# Mutations in a minibinder against a winged helix-turn-helix regulator

The target was a winged helix-turn-helix transcriptional regulator from Planctomycetota.

Target sequence: MTQVSKQPRRPMSPKQALTRRRPVDGLLDADLFKALGDRTRLRLVACLVKCARACTVSEIAECCSVDFSVVSRHLQLLERSGVLESNRTGRTVSYRVRGDELAAIFTGLAEAMSACGGCCGTRDSSAQPGKACC

Starting binder sequence: DDDDDDDKKSFFVFLWFLAFGKLVKLYKKNGGKLTKEEALKILEPASKAKGNPEDADELAEEIVSAGEKDFPKIAFAAMLEKLAQ

Modelled complex:
């Protein structure tokens, strides 16, 4: 009577979609932007940019006038999000801003948001000059 | 409604540093130069979205007048400090 056919089921769940890796997923990491969405964390990063070297937790806490235990927790979060890099020398942990990597991330984001950006001129060895490389 | 402040902050942080990425890209494309007018065009939308449109002019002037070889570092620091205020 009715010729309704069952649609093939999609095996992908919302959880499965969230765990799939895509090239753009590394550029649009929400944890990075959430880490920079706190006034205290922004001040800590600004202090570290001015420091221009790896600084210990004590040095950062003194520079920014923020309690040591609070600073340590924020710095760990900033490291996990990719803003800071830690170095361990003996028992001392120091942090530095990953300035060059962050600049590359944000410029790569700007390129990805542009139409056709990011794939021009590198697809095949026969790439043509001009537009529409992908 | 007023309680989604974290998501709103993340969106403004995204727009803010997207503008930073555009500044660095344009600076490199121009061979190491950026005019105040060019910087303003990139910074104005993010500053308006943040609610402080005058920040774009101040930031553009500060970044362009510094004119250092380490433009990405200088622009990053200036934009961090403005956002932290």
């Amino acid at each position: 009577m009715t010729q309704v056919s069952k649609q093939p089921r999609r095996p992908m769940s919302p959880k499965q979609a969230l765990t799939r890796r895509r090239p753009v997923d590394g550029l649009l990491d929400a944890d990075l932007f959430k880490a920079l969405g706190d006034r205290t964390r922004l001040r800590l990063v600004a202090c570290l940019v001015k420091c221009a070297r790896a600084c210990t937790v004590s040095e950062i806490a003194e520079c920014c006038s923020v309690d040591f235990s609070v600073v340590s927790r924020h710095l760990q979060l900033l490291e996990r999000s990719g803003v800071l890099e830690s170095n361990r020398t003996g028992r001392t942990v120091s942090y530095r801003v990953r300035g060059d990597e962050l600049a590359a991330i944000f410029t790569g984001l700007a390129e990805a948001m542009s139409a056709c950006g990011g794939c021009c001129g590198t697809r095949d060895s026969s790439a043509q000059p001009g537009k529409a490389c992908c | 409604d007023d309680d989604d402040d974290d998501d709103k902050k993340s969106f403004f942080v995204f727009l803010w540093f997207l503008a930073f990425g555009k500044l660095v890209k344009l600076y490199k494309k121009n061979g190491g130069k950026l005019t105040k007018e060019e910087a303003l065009k990139i910074l104005e939308p993010a500053s308006k979205a943040k609610g402080n449109p005058e920040d774009a002019d101040e930031l553009a002037e500060e970044i362009v007048s510094a004119g250092e070889k380490d433009f990405p570092k200088i622009a990053f620091a200036a934009m961090l400090e403005k956002l932290a205020q």

All structures and effects on binding were computed rather than measured, and are best read as plausible estimates.

## Lys73Arg

Lys73Arg, in binder helix 4, was predicted to boost binding over the starting design. Lysine had only grazed target Val49 and Ala52, whereas arginine packed against both and hydrogen-bonded to the Val49 backbone. Binder Ala77 also came to rest on Val49. The longer reach and extra hydrogen-bond donors of arginine probably suited this site. This design became the incumbent.

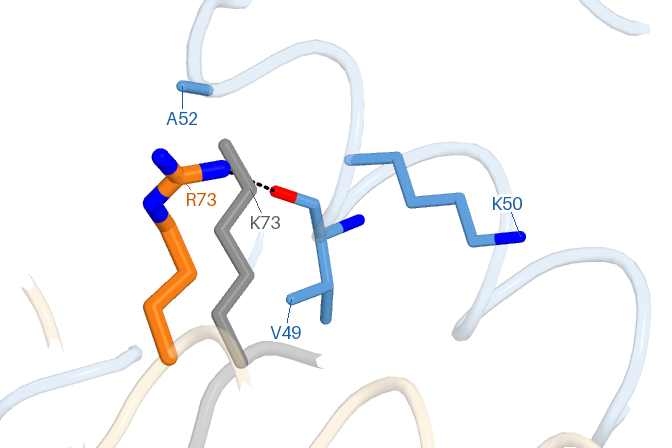
Lys73Arg near target Val49, Lys50 and Ala52, with the old side chain in gray, the new one in orange and target residues in blue. These views use one predicted model apiece and draw its polar contacts as dashes; only those that persist from model to model count as bonds in the text.

## Phe76Val

With Phe76Val, also in helix 4, the modelled interaction became much weaker. The phenyl ring had lain against target Val49, Leu102 and Phe106. The mutant could not be placed reliably on the target, so its contacts were unknown, but valine was presumably too short to span this hydrophobic patch. The incumbent was retained.

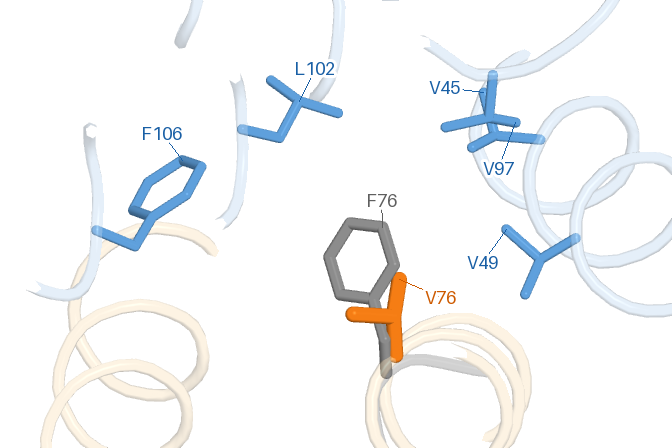
Phe76Val with target Val45, Val49, Val97, Leu102 and Phe106.

## Ser10Gln/Phe17Met

The helix 1 pair Ser10Gln/Phe17Met left predicted binding about the same. Glutamine packed against target Lys34, which serine had only brushed. Methionine kept the former ring's contact with target Phe106 and exchanged Leu36 for Phe33, suggesting that a flexible hydrophobic chain could do similar work here. Neither mutation was adopted from this design.

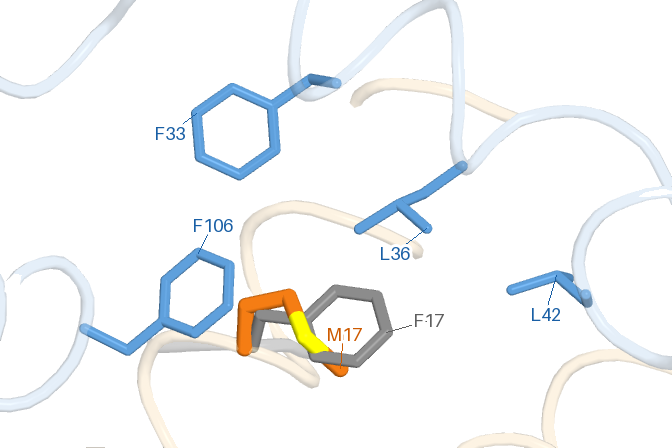
Phe17Met with target Phe33, Leu36, Leu42 and Phe106.

## Ser10Gln

On its own, Ser10Gln was level with the incumbent by the score and did not replace it. Glutamine here made only marginal contact with target Phe33 and Lys34, as serine had. Its closer packing in the preceding design therefore seemed easily lost.

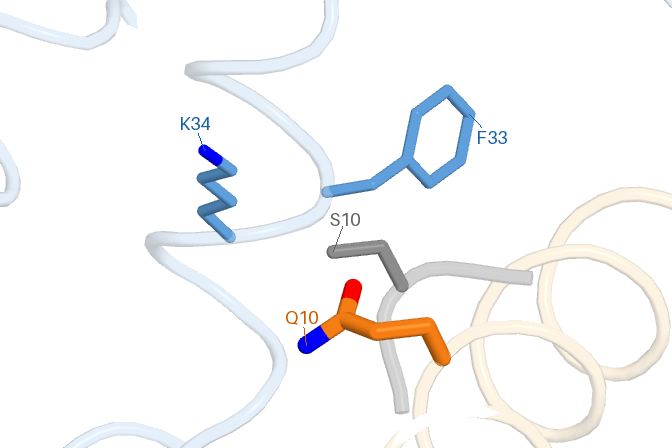
Ser10Gln beside target Phe33 and Lys34.

## Val24His/Phe76Val/Leu83Ile

Val24His/Phe76Val/Leu83Ile gave a far poorer predicted binder and was set aside. In binder helix 1, His24 replaced packing against target Thr107 with a hydrogen bond, while Ile83 in helix 4 remained on target Leu42. Val76 reached target Val49 but neither Leu102 nor Phe106. Elsewhere, binder Phe20 gained target Ala103, and binder Phe14 lost target Leu109. Given its effect alone, Phe76Val could have been enough to cause the decline, although the other mutations may have contributed.

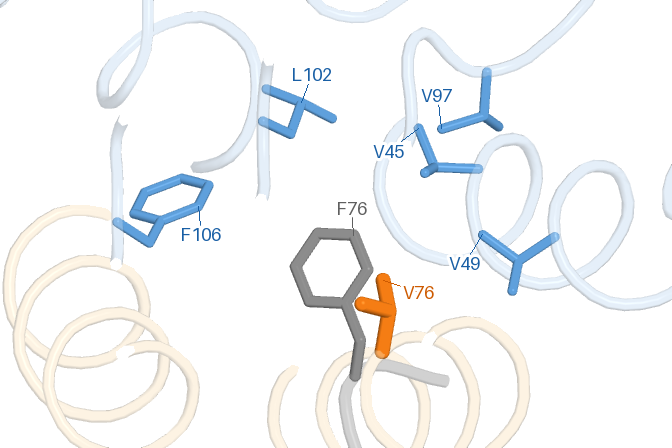
Phe76Val in the triple mutant, with target residues including Val49, Leu102 and Phe106.

## Met79Ile

Met79Ile, in helix 4, was predicted to diminish binding and was not kept. Neither side chain made a lasting contact with the target, yet binder Phe14 lost its packing against target Leu28. The branched residue may have shifted the binder's helices, but direct contacts at position 79 did not explain the result.

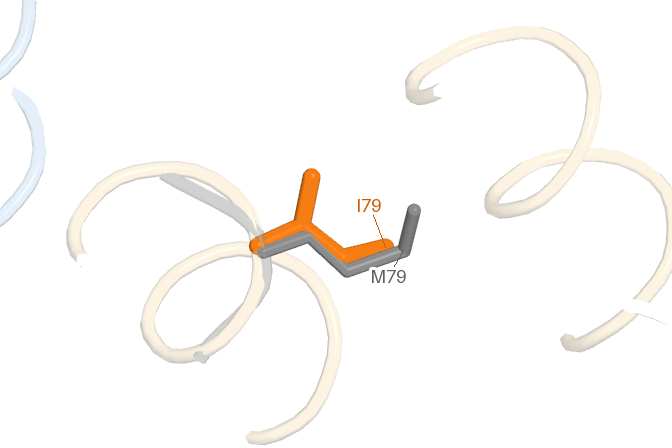
Met79Ile, with no target residue near enough to be drawn.

## Ser10Gln/Lys25Leu

The modelled interaction grew stronger with Ser10Gln/Lys25Leu, both in helix 1. Gln10 settled against target Lys34. Binder Lys25 had packed only against target Glu111, whereas leucine covered Thr107, Ala110 and Glu111. Because Ser10Gln alone had made no difference to the same incumbent, Lys25Leu was the likely source of the gain. Its branched hydrocarbon tip probably matched the methyl groups of threonine and alanine better than lysine did, despite the nearby negative charge. Both mutations entered the incumbent.

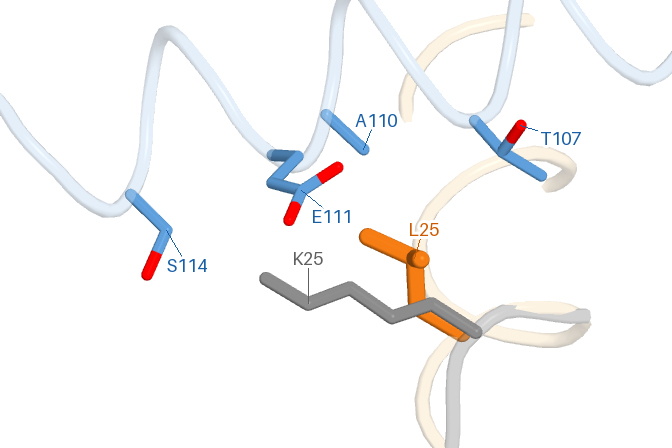
Lys25Leu with target Thr107, Ala110, Glu111 and Ser114.

## Gly21Ser/Leu80Ala/Glu81Lys

The Gly21Ser/Leu80Ala/Glu81Lys design was expected to be a much weaker binder. In helix 1, Ser21 packed against target Phe106 and hydrogen-bonded to its backbone, where glycine had made little contact. In helix 4, Ala80 gave up leucine's packing against target Val45 and Ala46, and Lys81 turned a salt bridge with target Lys50 into a close pairing of positive charges. Binder Leu18 also lost target Leu109, although binder Phe17 and Phe76 gained Leu42 and Val45, respectively. Lost packing, repulsion and crowding at position 21 were all plausible causes and could not be separated. The incumbent stood.

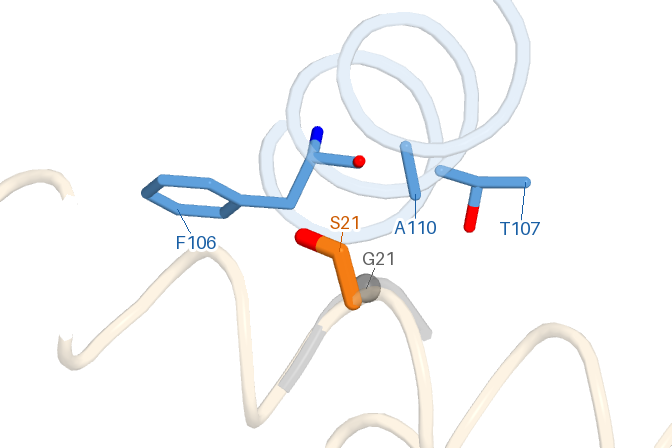
Gly21Ser facing target Phe106, Thr107 and Ala110.

## Leu83Ile

Leu83Ile alone was far inferior by the score and was discarded. Both isomers packed against target Leu42. Binder Glu81 lost its packing against target Lys50, while binder Phe17 gained target Phe33. These small shifts did not readily explain so large an effect. Isoleucine branches closer to the backbone and favors helices less than leucine, which may have disturbed the seating of the end of helix 4.

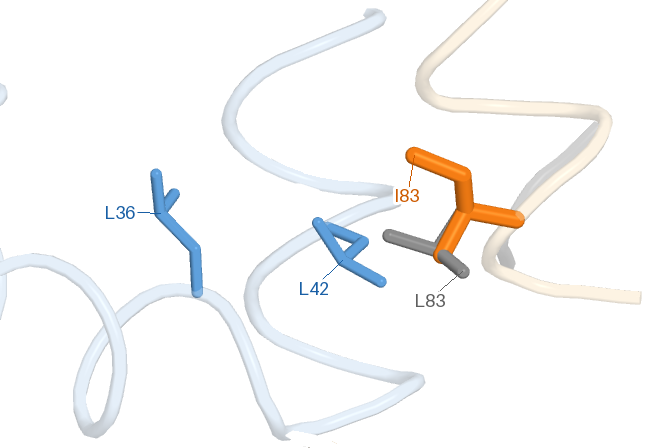
Leu83Ile beside target Leu36 and Leu42.

## Gln10Gly/Gly21Ala

Gln10Gly/Gly21Ala was predicted to diminish binding sharply. Gly10 lost the packing against target Lys34, while Ala21 added contact with target Phe106. Along the same helix, binder Val13 left target Phe33, binder Val24 left target Thr107, and binder Lys9 approached the like-charged target Arg39. Glycine may have loosened helix 1, or the added methyl at position 21 may have pushed it out of place. Neither mutation was carried forward.

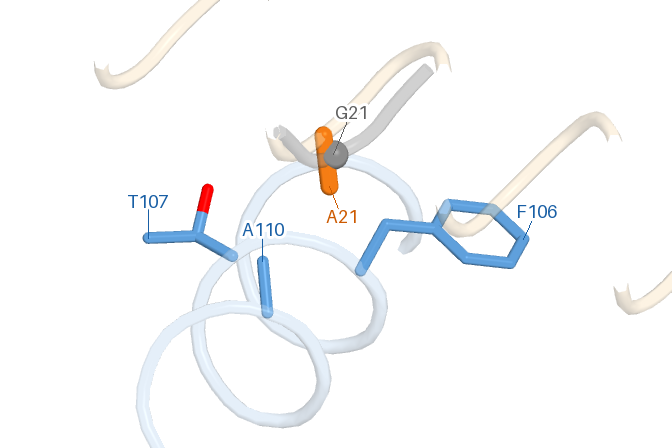
Gly21Ala facing target Phe106, Thr107 and Ala110.

## Gln10Glu/Leu25His

A much poorer predicted binder resulted from Gln10Glu/Leu25His. Glu10 packed against target Lys34 as glutamine had, without forming a salt bridge. His25 hydrogen-bonded to target Glu111 but no longer covered Thr107 and Ala110, and binder Glu81 lost its packing against target Lys50. The result fitted a preference for nonpolar coverage at position 25, although neither mutation was tested alone. The incumbent was unchanged.

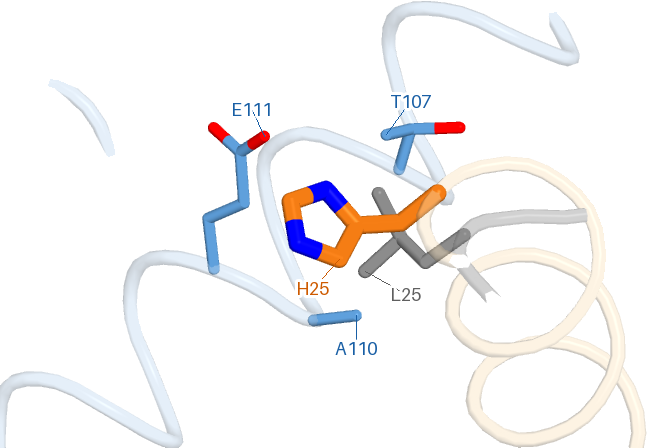
Leu25His with target Thr107, Ala110 and Glu111.

## Phe76Leu

Phe76Leu made the modelled interaction far weaker and was not adopted. Like valine, leucine retained target Val49 but missed Leu102 and Phe106. Binder Arg73 also lost its hydrogen bond to the Val49 backbone. Together, the two substitutions suggested that hydrophobicity was insufficient at position 76, and that the ring's length and breadth were needed to bridge the patch.

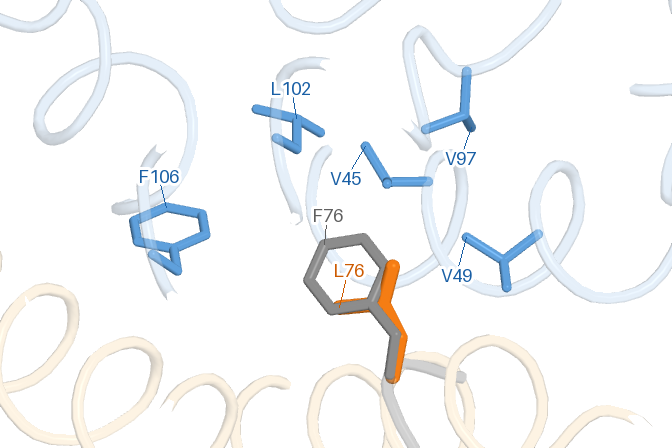
Phe76Leu with target Val45, Val49, Val97, Leu102 and Phe106.

## Phe20Met/Ala84Asn

By the score, Phe20Met/Ala84Asn was greatly inferior to the incumbent, which stayed in place. Met20 in helix 1 preserved the contact with target Phe106. At the end of helix 4, Ala84 had packed against target Leu42 and hydrogen-bonded through its backbone to Arg39, whereas asparagine merely skimmed Arg39, Leu42 and Arg43. Binder Lys9 also drew near the positive charge of Arg39. A larger polar residue may have fitted poorly beside Leu42, though a cost from Phe20Met could not be excluded.

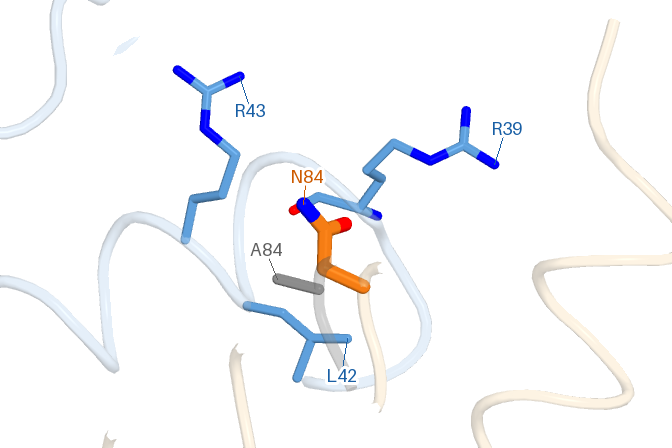
Ala84Asn near target Arg39, Leu42 and Arg43.

## Lys9His/Val24Tyr/Leu80Ile

Lys9His/Val24Tyr/Leu80Ile was expected to yield a weaker binder and was dropped. His9 in helix 1 packed against target Gly37 and hydrogen-bonded to its backbone, where lysine had scarcely touched. Tyr24 added target Ala103 to Thr107, and Ile80 added target Leu42 to Val45 and Ala46. Every mutated position thus gained contacts, which left the decline unexplained and showed that added contacts need not improve a prediction.

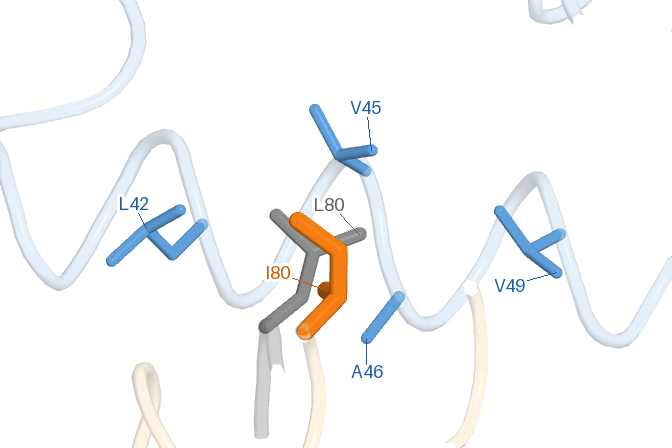
Leu80Ile with target Leu42, Val45, Ala46 and Val49.

## Val13Ala/Phe17Met

The modelled interaction was essentially unchanged by Val13Ala/Phe17Met in helix 1. Ala13 kept target Leu36 but released Phe33. Met17 reached Phe33 while retaining Leu36 and Phe106, and binder Gln10 also gained Phe33. Neighboring side chains thus appeared to cover the surface that valine had vacated. The incumbent was kept.

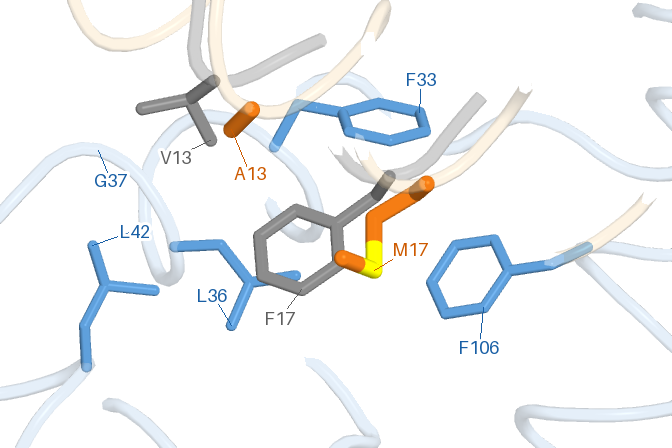
Val13Ala and Phe17Met with target Phe33, Leu36, Gly37, Leu42 and Phe106.

## Phe17Leu/Val24Gln

Phe17Leu/Val24Gln was predicted to diminish binding greatly and was not retained. Leu17 held target Phe106 and traded Leu36 for Phe33, while Gln24 packed against target Ala103 as well as Thr107. At target Lys50, packing by binder Glu81 was lost and a backbone hydrogen bond from binder Arg73 appeared. Met17 had made the same trade in Ser10Gln/Phe17Met without a net penalty, so losing Leu36 was not a sufficient explanation. Leucine's branched shape or glutamine's polarity may have mattered.

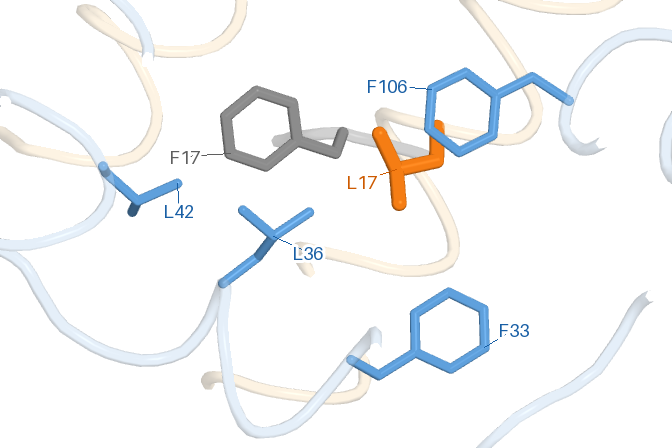
Phe17Leu with target Phe33, Leu36, Leu42 and Phe106.

## Gln10Trp/Leu18Phe/Glu81Met

The Gln10Trp/Leu18Phe/Glu81Met design was a far poorer predicted binder. Trp10 lost target Lys34 and only brushed Phe33, and binder Phe18 kept target Ala110 and Met113 but lost Leu109. Met81 packed against target Ala46 and Lys50 but could not form the salt bridge. Excess bulk on helix 1 and the missing charge pair were both possible causes. None of the mutations was kept.

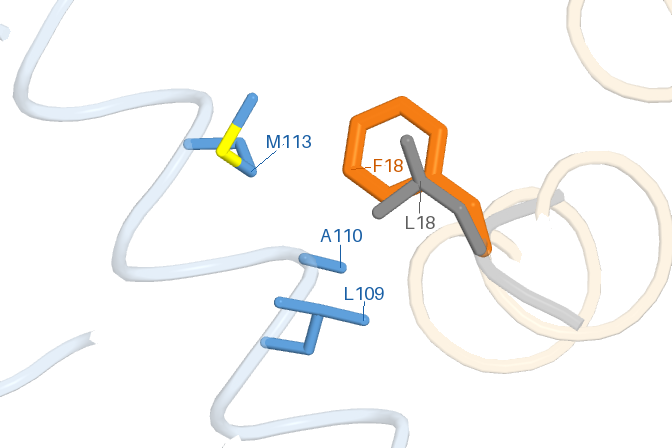
Binder Leu18Phe with target Leu109, Ala110 and Met113.

## Asp1Gly/Asp4Tyr/Val13Ala

Asp1Gly/Asp4Tyr/Val13Ala was superior by the score and became the incumbent. Binder positions 1 and 4, at the N-terminus and early in helix 1, had no persistent target contact before or after. Ala13 again kept target Leu36 and released Phe33, which binder Gln10 picked up, while binder Phe17 gained target Leu42. The smaller residue may have let helix 1 settle differently, or removing aspartates may have eased repulsion within the acidic N-terminus. Val13Ala had brought no net gain alongside Phe17Met, and no single mutation could be credited.

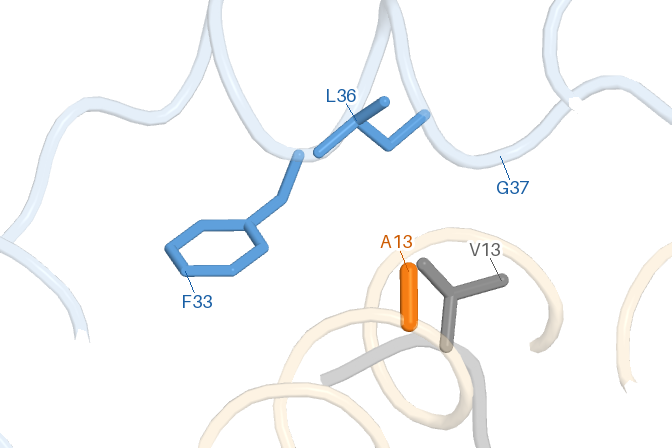
Val13Ala with target Phe33, Leu36 and Gly37.

## Lys9Met

Lys9Met had no appreciable effect on predicted binding. Lysine in the incumbent packed against target Gly37, and methionine reached both Gly37 and Arg39. Removing a positive charge near that arginine brought no evident benefit, suggesting that any repulsion there was minor. The incumbent kept Lys9.

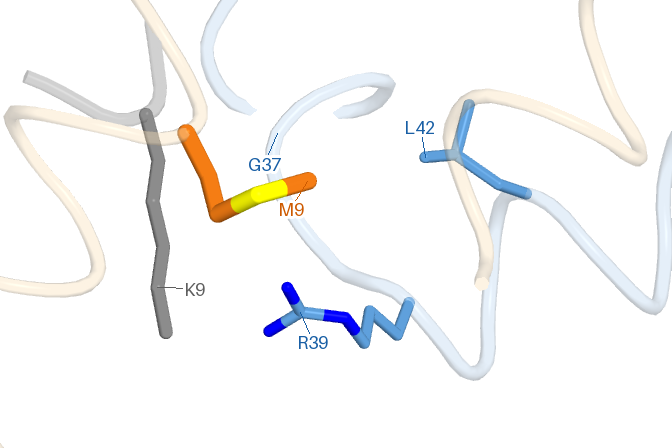
Lys9Met near target Gly37, Arg39 and Leu42.

## Asp1Gly/Asp4Tyr/Ser10Gln/Val13Ala/Lys25Leu/Lys73Arg

The best design overall combined these six mutations. It was a far better predicted binder than the starting design, and its interface was modelled with confidence.

Final binder sequence: GDDYDDDKKQFFAFLWFLAFGKLVLLYKKNGGKLTKEEALKILEPASKAKGNPEDADELAEEIVSAGEKDFPRIAFAAMLEKLAQ

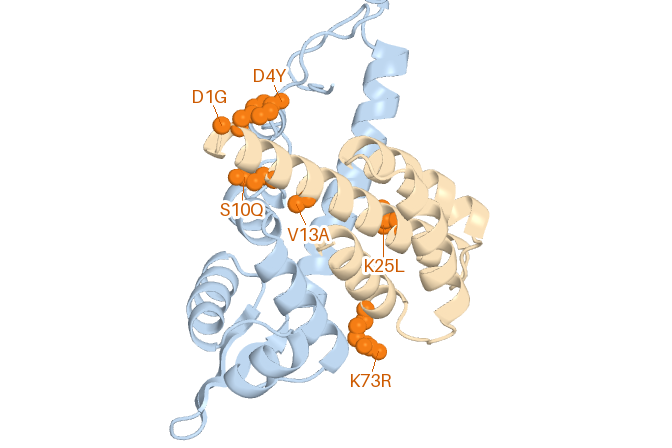
The whole final complex, with the target in pale blue, the binder in pale orange and side chains that differ from the start as orange spheres.

The predictions favored a largely hydrophobic face built from binder helices 1 and 4. On helix 4, single mutations gave the clearest evidence: an aromatic ring at 76 to bridge target Val49, Leu102 and Phe106, leucine at 83 against Leu42, and arginine at 73 beside Val49. Combined mutations gave less certain support for leucine at 80 against target Val45 and Ala46, glutamate at 81 opposite Lys50, and a small alanine at 84.

On helix 1, the predictions favored leucine at 25 across target Thr107, Ala110 and Glu111. Binder Phe14, Phe17, Leu18 and Phe20 covered the nonpolar surface around target Phe33, Leu36, Phe106 and Leu109. Methionine appeared acceptable at binder positions 9 and 17, as did alanine at 13 and serine or glutamine at 10. Glycine seemed safest at 21, since both designs that enlarged it fared much worse, albeit with other mutations present.

The predictions disfavored smaller aliphatic residues at binder position 76 and isoleucine at 79 or 83. More tentatively, they argued against giving up the salt bridge to target Lys50, or trading nonpolar coverage of Thr107 and Ala110 for a hydrogen bond.